Target, peptidyl-prolyl cis-trans isomerase A from Mycobacterium tuberculosis: MADCDSVTNSPLATATATLHTNRGDIKIALFGNHAPKTVANFVGLAQGTKDYSTQNASGGPSGPFYDGAVFHRVIQGFMIQGGDPTGTGRGGPGYKFADEFHPELQFDKPYLLAMANAGPGTNGSQFFITVGKTPHLNRRHTIFGEVIDAESQRVVEAISKTATDGNDRPTDPVVIESITIS

Starting design, an 82-residue minibinder: MIEKEHENKNYVIKVFISEKESKVEVRDKDGKEVDLSGFGILKQKLINFLLSNIITEEQLEEHIDWYEDLAKDIIDLILEAL

The predicted pose of the binder on its target:
Amino acid sequence: MADCDSVTNSPLATATATLHTNRGDIKIALFGNHAPKTVANFVGLAQGTKDYSTQNASGGPSGPFYDGAVFHRVIQGFMIQGGDPTGTGRGGPGYKFADEFHPELQFDKPYLLAMANAGPGTNGSQFFITVGKTPHLNRRHTIFGEVIDAESQRVVEAISKTATDGNDRPTDPVVIESITIS
Amino acid sequence: MIEKEHENKNYVIKVFISEKESKVEVRDKDGKEVDLSGFGILKQKLINFLLSNIITEEQLEEHIDWYEDLAKDIIDLILEAL
């Protein structure tokens, strides 16, 4: 029986997201007790159960928000960023919500899941997964999960090394085809 | 608009944060601009990440202490690279 070992050994985890990408699956433990609004937002967008006022990544007005979204900004040694349905870095779900910083969660290890933003209280749909330590981001981005197994970490690492253009955009798109919540 | 400045014996560092543009300027003691391309690539990308988001004047005014702290952290990153 497969077990999410990092989830099982941490009271932080409340659910698992599997990002099914064209480069492999990424399994992520979600910290629903530490960042409850952020996790609910991510899960709701992923399953299409959260209302949003913009088009989703498939171009539709409703349904799973992230299906078809790309990792539009990828920086080796730092992070991979996605969750913008437009793929431009300027898109989102048409709303913003408050940060959820928890003192137990810091950017002190790689493979953390965190919200991208444009400053305090501007969380929408965009997120990033780190591939290095980024302590300068502490208390600036809500941490709400972590990549839970070595295979998923290898997928994230491989994505982080994909060829990019001058704007850190993968020249071969890295696509989130769907997200399963368990 | 926030402008934060730090000066030491070798450099003057300025960080600008505003709705229209956010940027960093580093000048040496002769007043010549120091090109950030000489920093390690990862540190450059982190600074640009911290500065890359579009903000409104309302957001900036509402959270001025937060953005002043951001400017200080960016100065510290630049000092580590220099």
């Amino acid at each position: 029986m497969a077990d999410c070992d990092s989830v099982t050994n941490s009271p932080l985890a409340t659910a698992t997201a599997t990002l099914h990408t064209n480069r492999g699956d990424i399994k992520i433990a979600l910290f629903g007790n530490h960042a409850p609004k952020t996790v609910a937002n991510f899960v709701g967008l992923a399953q299409g159960t959260k209302d949003y006022s913009t088009q989703n990544a498939s171009g539709g007005p409703s349904g799973p928000f992230y299906d078809g979204a790309v990792f539009h900004r990828v920086i080796q040694g730092f992070m991979i960023q996605g969750g913008d349905p437009t793929g431009t870095g300027r898109g989102g779900p048409g709303y913003k919500f408050a940060d959820e910083f928890h003192p137990e969660l810091q950017f002190d290890k790689p493979y953390l899941l965190a919200m991208a933003n444009a400053g305090p209280g501007t969380n929408g749909s965009q997120f990033f997964i780190t591939v290095g330590k980024t302590p300068h981001l502490n208390r600036r981005h809500t941490i709400f999960g972590e990549v839970i197994d070595a295979e998923s970490q290898r997928v994230v690492e491989a994505i982080s090394k994909t060829a990019t253009d001058g704007n850190d955009r993968p020249t071969d798109p890295v696509v989130i085809e769907s997200i399963t919540i368990s | 608009m926030i402008e934060k400045e730090h000066e030491n014996k070798n450099y003057v560092i300025k960080v600008f944060i505003s709705e229209k543009e956010s940027k960093v300027e580093v000048r040496d003691k002769d007043g010549k601009e120091v090109d950030l391309s000489g920093f390690g690539i990862l540190k450059q990308k982190l600074i640009n990440f911290l500065l890359s988001n579009i903000i409104t004047e309302e957001q900036l005014e509402e959270h001025i202490d937060w953005y002043e702290d951001l400017a200080k952290d960016i100065i510290d990153l630049i000092l580590e690279a220099l």

The site on the target includes a largely nonpolar pocket lined by F78, M79, F128, L137 and H141. Around it lie H136, a loop running from N117 to P120, and the charged side chains of R73, R140 and D168.

Every structure and binding effect described here comes from computation, not measurement. Each mutant is made from, and compared with, the template, meaning the best design so far.

## Mutant 1

What does F49Q do in the binder's first helix?

Prediction: F49Q comes out behind the starting design. The phenylalanine sits against target F78, M79, F128, L137 and H141, whereas glutamine keeps only F78 and adds a hydrogen bond to target R73. That bond apparently cannot make up for taking an aromatic ring out of a nonpolar pocket.

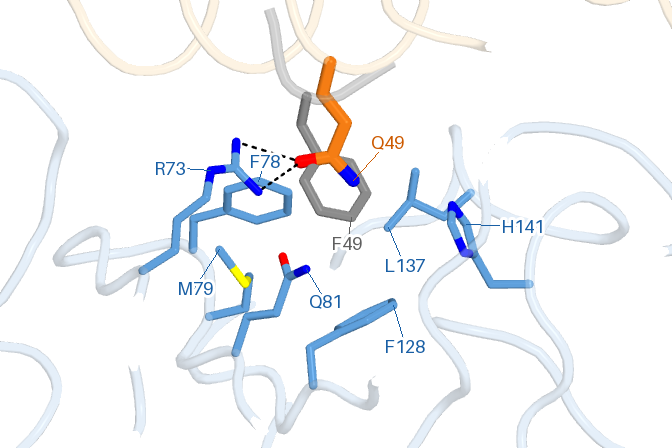
F49Q, with the old side chain in gray, the new one in orange, and target residues including R73, F78 and F128 in blue. In every panel, a dashed line is a polar contact in that particular model; the text follows the consensus of the predictions, so the two can differ.

## Mutant 2

How does L42V, earlier in the same helix, fare?

Prediction: L42V scores about level with the template and is not kept. Leucine touches target G77 and F78, while the shorter valine reaches only G77. This position's contact with F78 therefore seems to matter little.

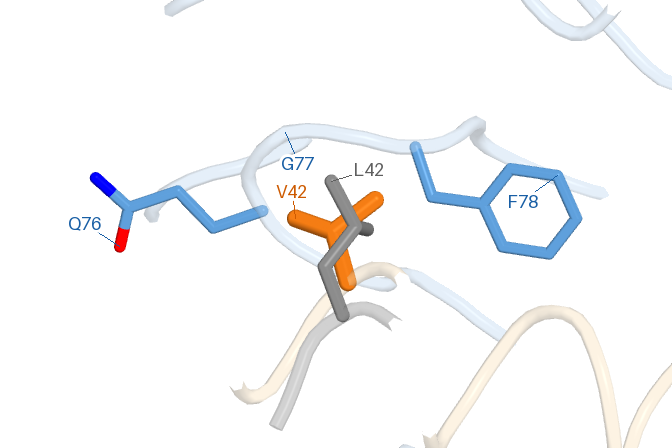
L42V beside target Q76, G77 and F78.

## Mutant 3

What follows from W66Y in the third helix?

Prediction: W66Y outperforms the starting design in silico and becomes the template. Tryptophan lies against target G119, P120 and R140. Tyrosine gives up G119, keeps the others and forms a hydrogen bond with R140. A smaller ring with a polar tip may be a better match for this proline and arginine surface.

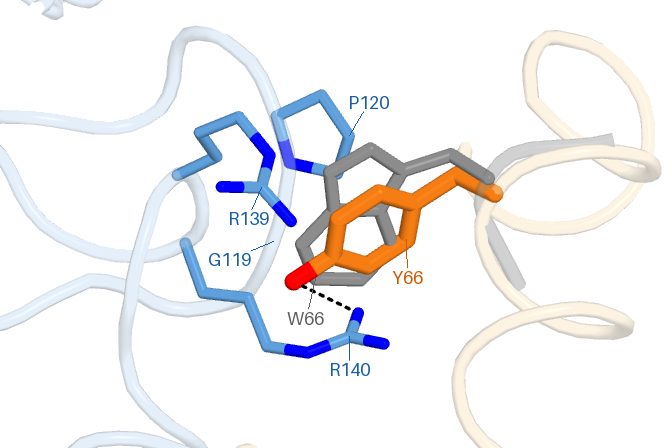
W66Y with target G119, P120, R139 and R140.

## Mutant 4

What is the effect of V34I+N53Q+Q59W?

Prediction: The predicted effect of V34I+N53Q+Q59W is strongly negative. In the template, the binder's loop residue V34 has no lasting contact, its loop residue N53 rests on target A118, and Q59 in its second helix hydrogen-bonds to the backbone of target P120. The mutant cannot be placed reliably on the target, so its contacts are unknown. A bulky tryptophan might crowd the target loop, but no single edit can be blamed.

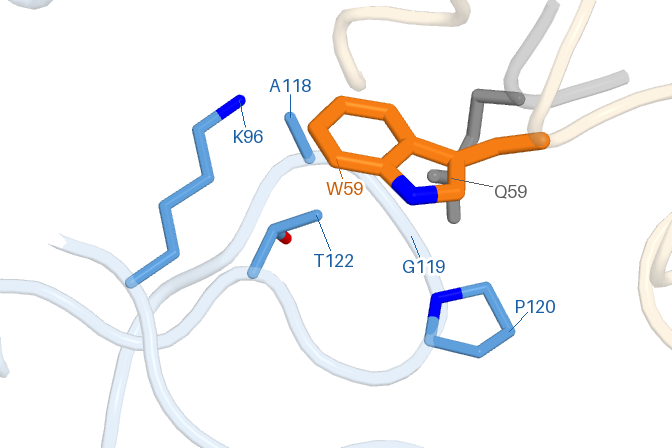
Q59W near target A118, G119, P120 and T122.

## Mutant 5

How does the binder respond to F49Q+S52P+Q59A?

Prediction: F49Q+S52P+Q59A scores far below the template. The binder shifts, and Q49 leaves the pocket to hydrogen-bond with target R73 and D168. Loop position 52, which only grazes R73 as serine, meets target F78, F128, L137 and H141 as proline. A59 touches target A118 in place of the hydrogen bond to P120, and binder K45 loses its salt bridge to D168. Proline seems a poor substitute for phenylalanine in the pocket, though the edits' shares in the loss cannot be separated.

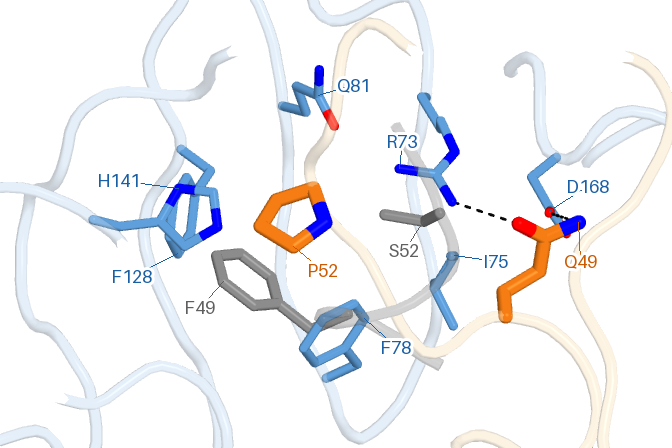
F49Q+S52P, with the old binder laid onto the new pose, among target residues including R73, F78, F128 and D168.

## Mutant 6

Does L70Y in the third helix change anything?

Prediction: L70Y is roughly neutral, and the template keeps its leucine. Either side chain leans on target R140. Elsewhere, binder F49 loses target F128 and H141 but gains R73, and binder I55 and Y66 pick up contacts with the target loop. These changes may offset each other.

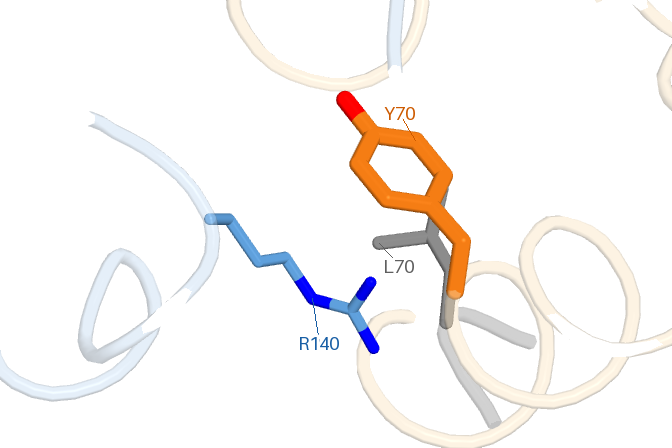
L70Y next to target R140.

## Mutant 7

What happens with L50I+H63A?

Prediction: L50I+H63A is predicted to destabilize the complex severely. In the template, L50 of the first helix touches target L137, and the loop residue H63 lies against target P120. No trustworthy bound arrangement emerges for the mutant. Branching close to the backbone at 50, removal of the ring at 63, or both could be responsible.

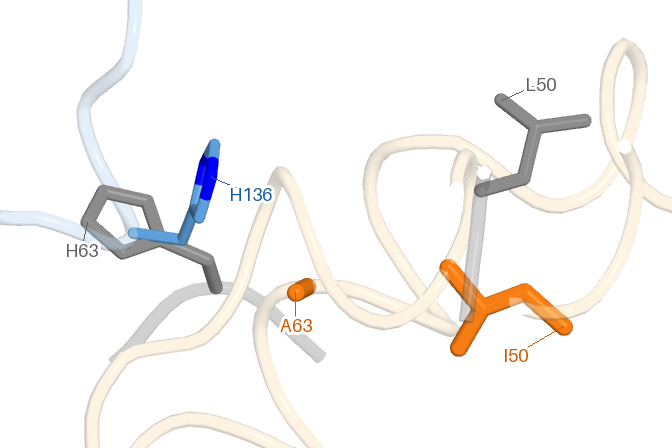
L50I+H63A, with the old binder superimposed on the new pose and target H136 drawn.

## Mutant 8

Where does G38S+L46I stand?

Prediction: G38S+L46I comes out slightly ahead and is carried forward as the template. Binder loop position 38 makes no persistent target contact before or after. In the first helix, isoleucine at 46 stays on target F78 but lets go of H136, while binder F49 gains a contact with target R73. The contacts do not clearly explain this small gain, and either edit could supply it.

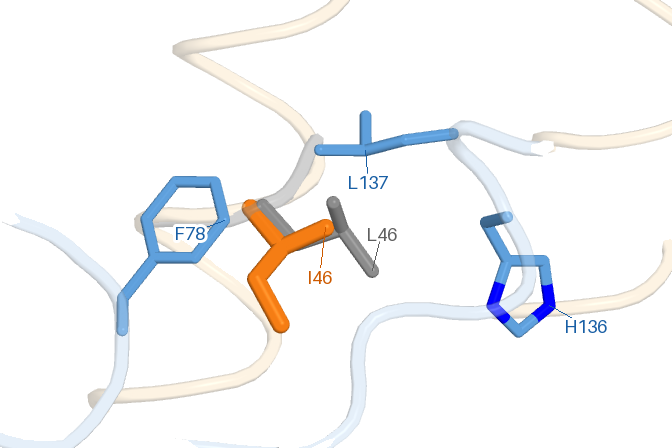
L46I with target F78, H136 and L137.

## Mutant 9

What comes of I54E+Y67V?

Prediction: I54E+Y67V underperforms the template in silico. The binder's loop residue I54 only brushes target R90 and A118, whereas E54 settles against A118 with a hydrogen bond between backbones. In the third helix, valine at 67 loses the tyrosine's contact with target P120, and binder N53 also comes off A118. Losing an aromatic ring against proline is a plausible cost, although Y67V is not tested alone.

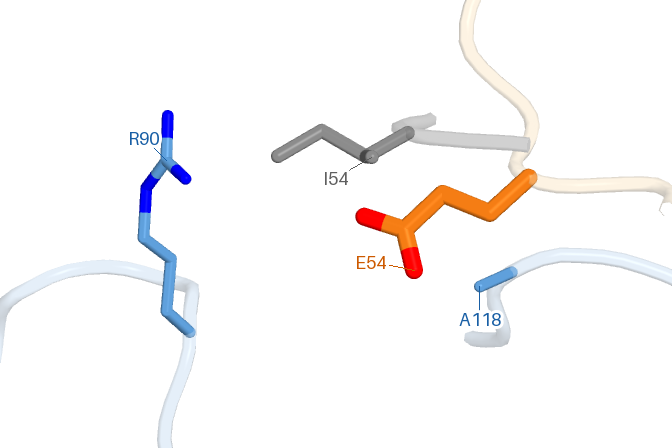
I54E beside target R90 and A118.

## Mutant 10

How much does E19D matter?

Prediction: E19D makes no appreciable difference and is not adopted. This binder loop position has no stable target contact with either acid, so shortening it presumably changes little. Binder F49 loses its contact with target R73 at no evident cost.

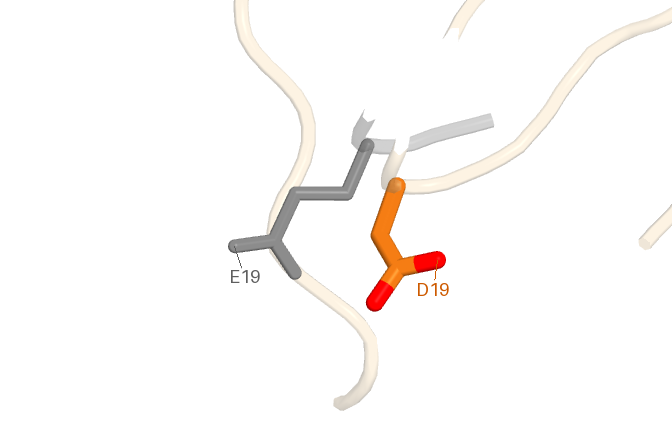
E19D, with no target residue near enough to be drawn.

## Mutant 11

How does the first helix take L50Y?

Prediction: L50Y scores below the template. Like leucine, tyrosine touches target L137, and it adds a hydrogen bond to the backbone of target H136. Among other changes, binder L42 loses target G77. The contacts give no clear cause, but the larger, more polar side chain may fit less comfortably at the pocket's edge.

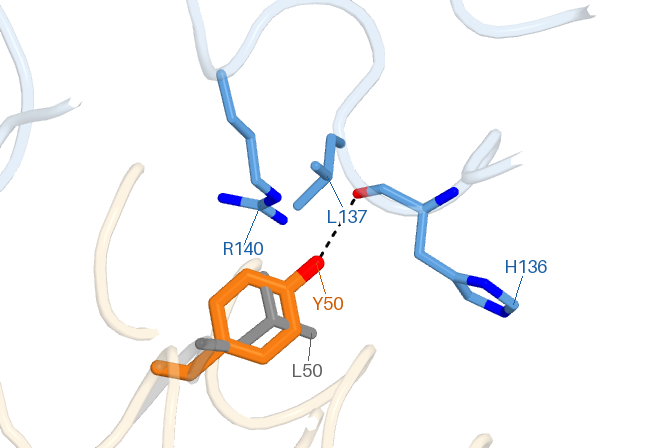
L50Y with target H136, L137 and R140.

## Mutant 12

What does I54D do in the binder's loop?

Prediction: I54D finishes about even with the template, which stays as it is. Isoleucine skims target R90 and A118, and aspartate skims only R90. No salt bridge forms despite the opposite charges, which may be why the acid brings no benefit.

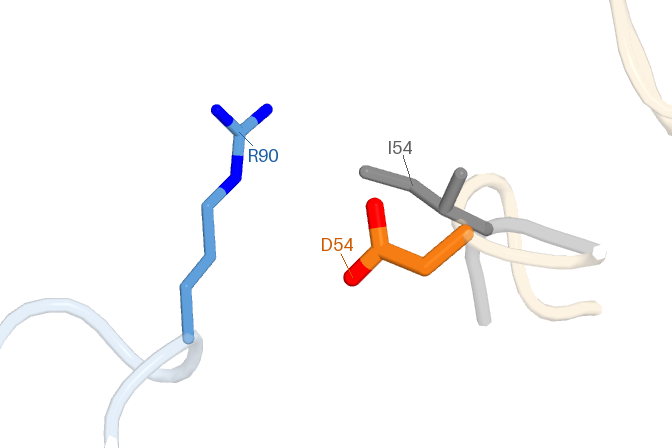
I54D near target R90.

## Mutant 13

What is the result of Y66V?

Prediction: Y66V has a negative predicted effect, so tyrosine stays. Its ring spans target P120 and R140, while valine reaches only P120. Taken with W66Y, this suggests that binder position 66 needs enough reach to meet both residues, and that tyrosine provides it in a more suitable shape than tryptophan.

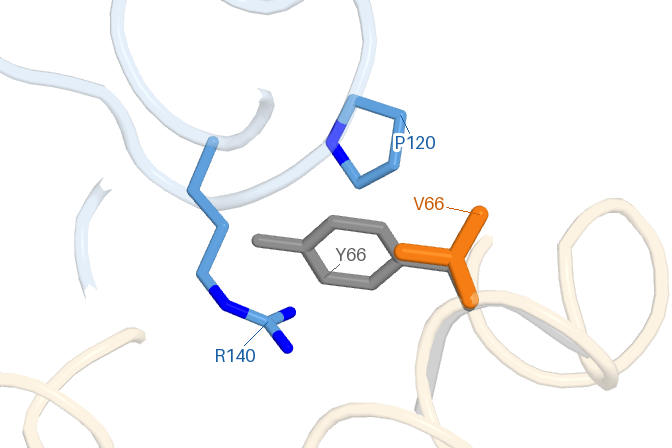
Y66V beside target P120 and R140.

## Mutant 14

How does I54R+I64E compare with the template?

Prediction: I54R+I64E scores about the same and is set aside. Where isoleucine makes only glancing contact, R54 rests on target A118 and hydrogen-bonds to the backbone of target G89, though binder N53 loses A118. Position 64 in the third helix has no consistent target contact either way. Alongside I54D, this suggests that position 54 tolerates either charge.

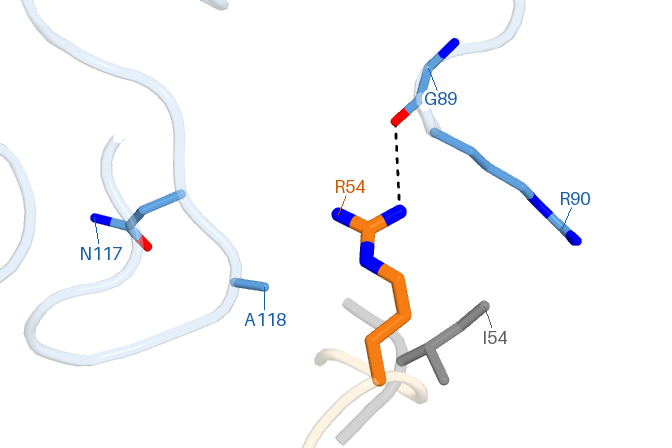
I54R with target G89, R90, N117 and A118.

## Mutant 15

What does S52P+A71I bring?

Prediction: S52P+A71I falls far behind the template. In place of serine's faint contact with target R73, proline lies against target Q81 and A116, and its backbone hydrogen-bonds to Q81. Position 71 in the third helix stays out of the interface. The binder shifts, and its K45 loses the salt bridge to target D168. Both mutants containing S52P show a shift and this loss, so proline's rigid backbone is a suspect, though neither isolates it.

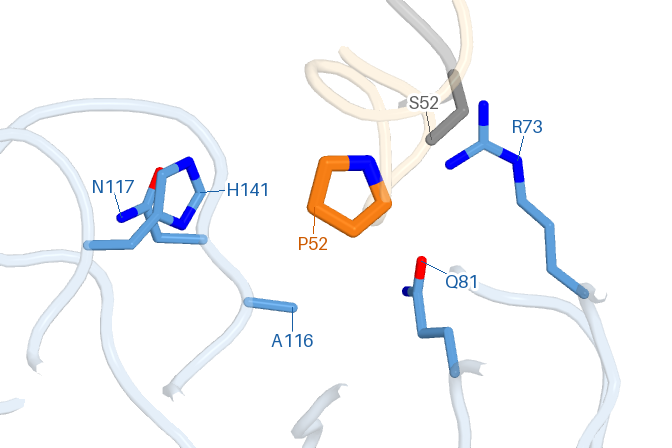
S52P, with the old binder overlaid on the new pose, near target R73, Q81 and A116.

## Mutant 16

How does S52D+N53Q+Q59V turn out?

Prediction: S52D+N53Q+Q59V is predicted to stabilize the complex and becomes the template. Aspartate at 52 turns a marginal contact with target R73 into a salt bridge. Q53 loses the asparagine's hydrogen bond to the backbone of target N117, but covers G119 as well as A118. V59 gives up the hydrogen bond to target P120, while binder I54 gains packing and a backbone hydrogen bond with A118.

Charge pairing and a closer fit between the loops are likely reasons, but the credit belongs to the edits as a group. N53Q also appears in the much poorer mutant 4, so its accompanying edits evidently matter.

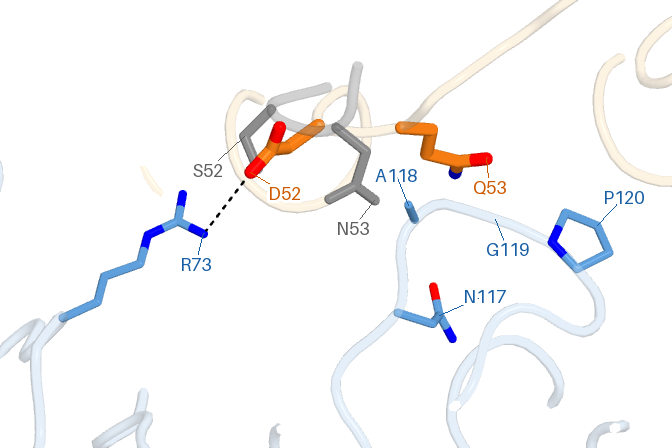
S52D+N53Q with target R73, N117, A118, G119 and P120.

## The overall best design

Which design leads overall?

Mutant 16 scores far above the starting design, and its interface is predicted with confidence. It carries G38S+L46I+S52D+N53Q+Q59V+W66Y.

Final sequence: MIEKEHENKNYVIKVFISEKESKVEVRDKDGKEVDLSSFGILKQKIINFLLDQIITEEVLEEHIDYYEDLAKDIIDLILEAL

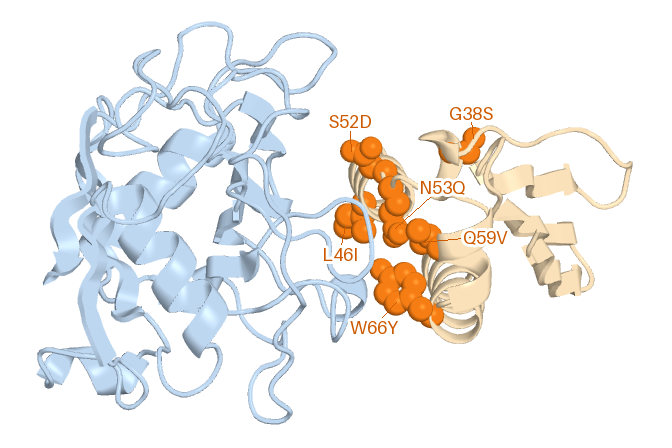
The whole final complex, with the target in pale blue, the binder in pale orange, and side chains that differ from the start as orange spheres.

## What does this target want from a binder?

The predictions favor a nonpolar aromatic side chain at binder position 49, where phenylalanine fills the pocket of target F78, M79, F128, L137 and H141. Aliphatic binder residues flank it: leucine or valine at 42, isoleucine or leucine at 46, and leucine at 50.

Around the pocket, the favored design matches the target's charges, pairing binder K45 with target D168, binder D52 with target R73, and binder D73 with target R140. Binder Q53 and the backbone of I54 follow the target loop at A118, and the rings of binder H63, Y66 and Y67 gather on target P120. Tyrosine is the best residue tried at 66, where it also reaches R140. Binder positions 19, 54, 64 and 70 appear more tolerant.

The predictions argue against glutamine at 49, tyrosine at 50 and valine at 66. Proline at 52, tryptophan at 59, isoleucine at 50 and loss of the rings at 63 or 67 also call for caution, though that evidence comes only from combined edits. A new hydrogen bond does not by itself improve predicted binding, especially when it comes at the expense of packing in the pocket.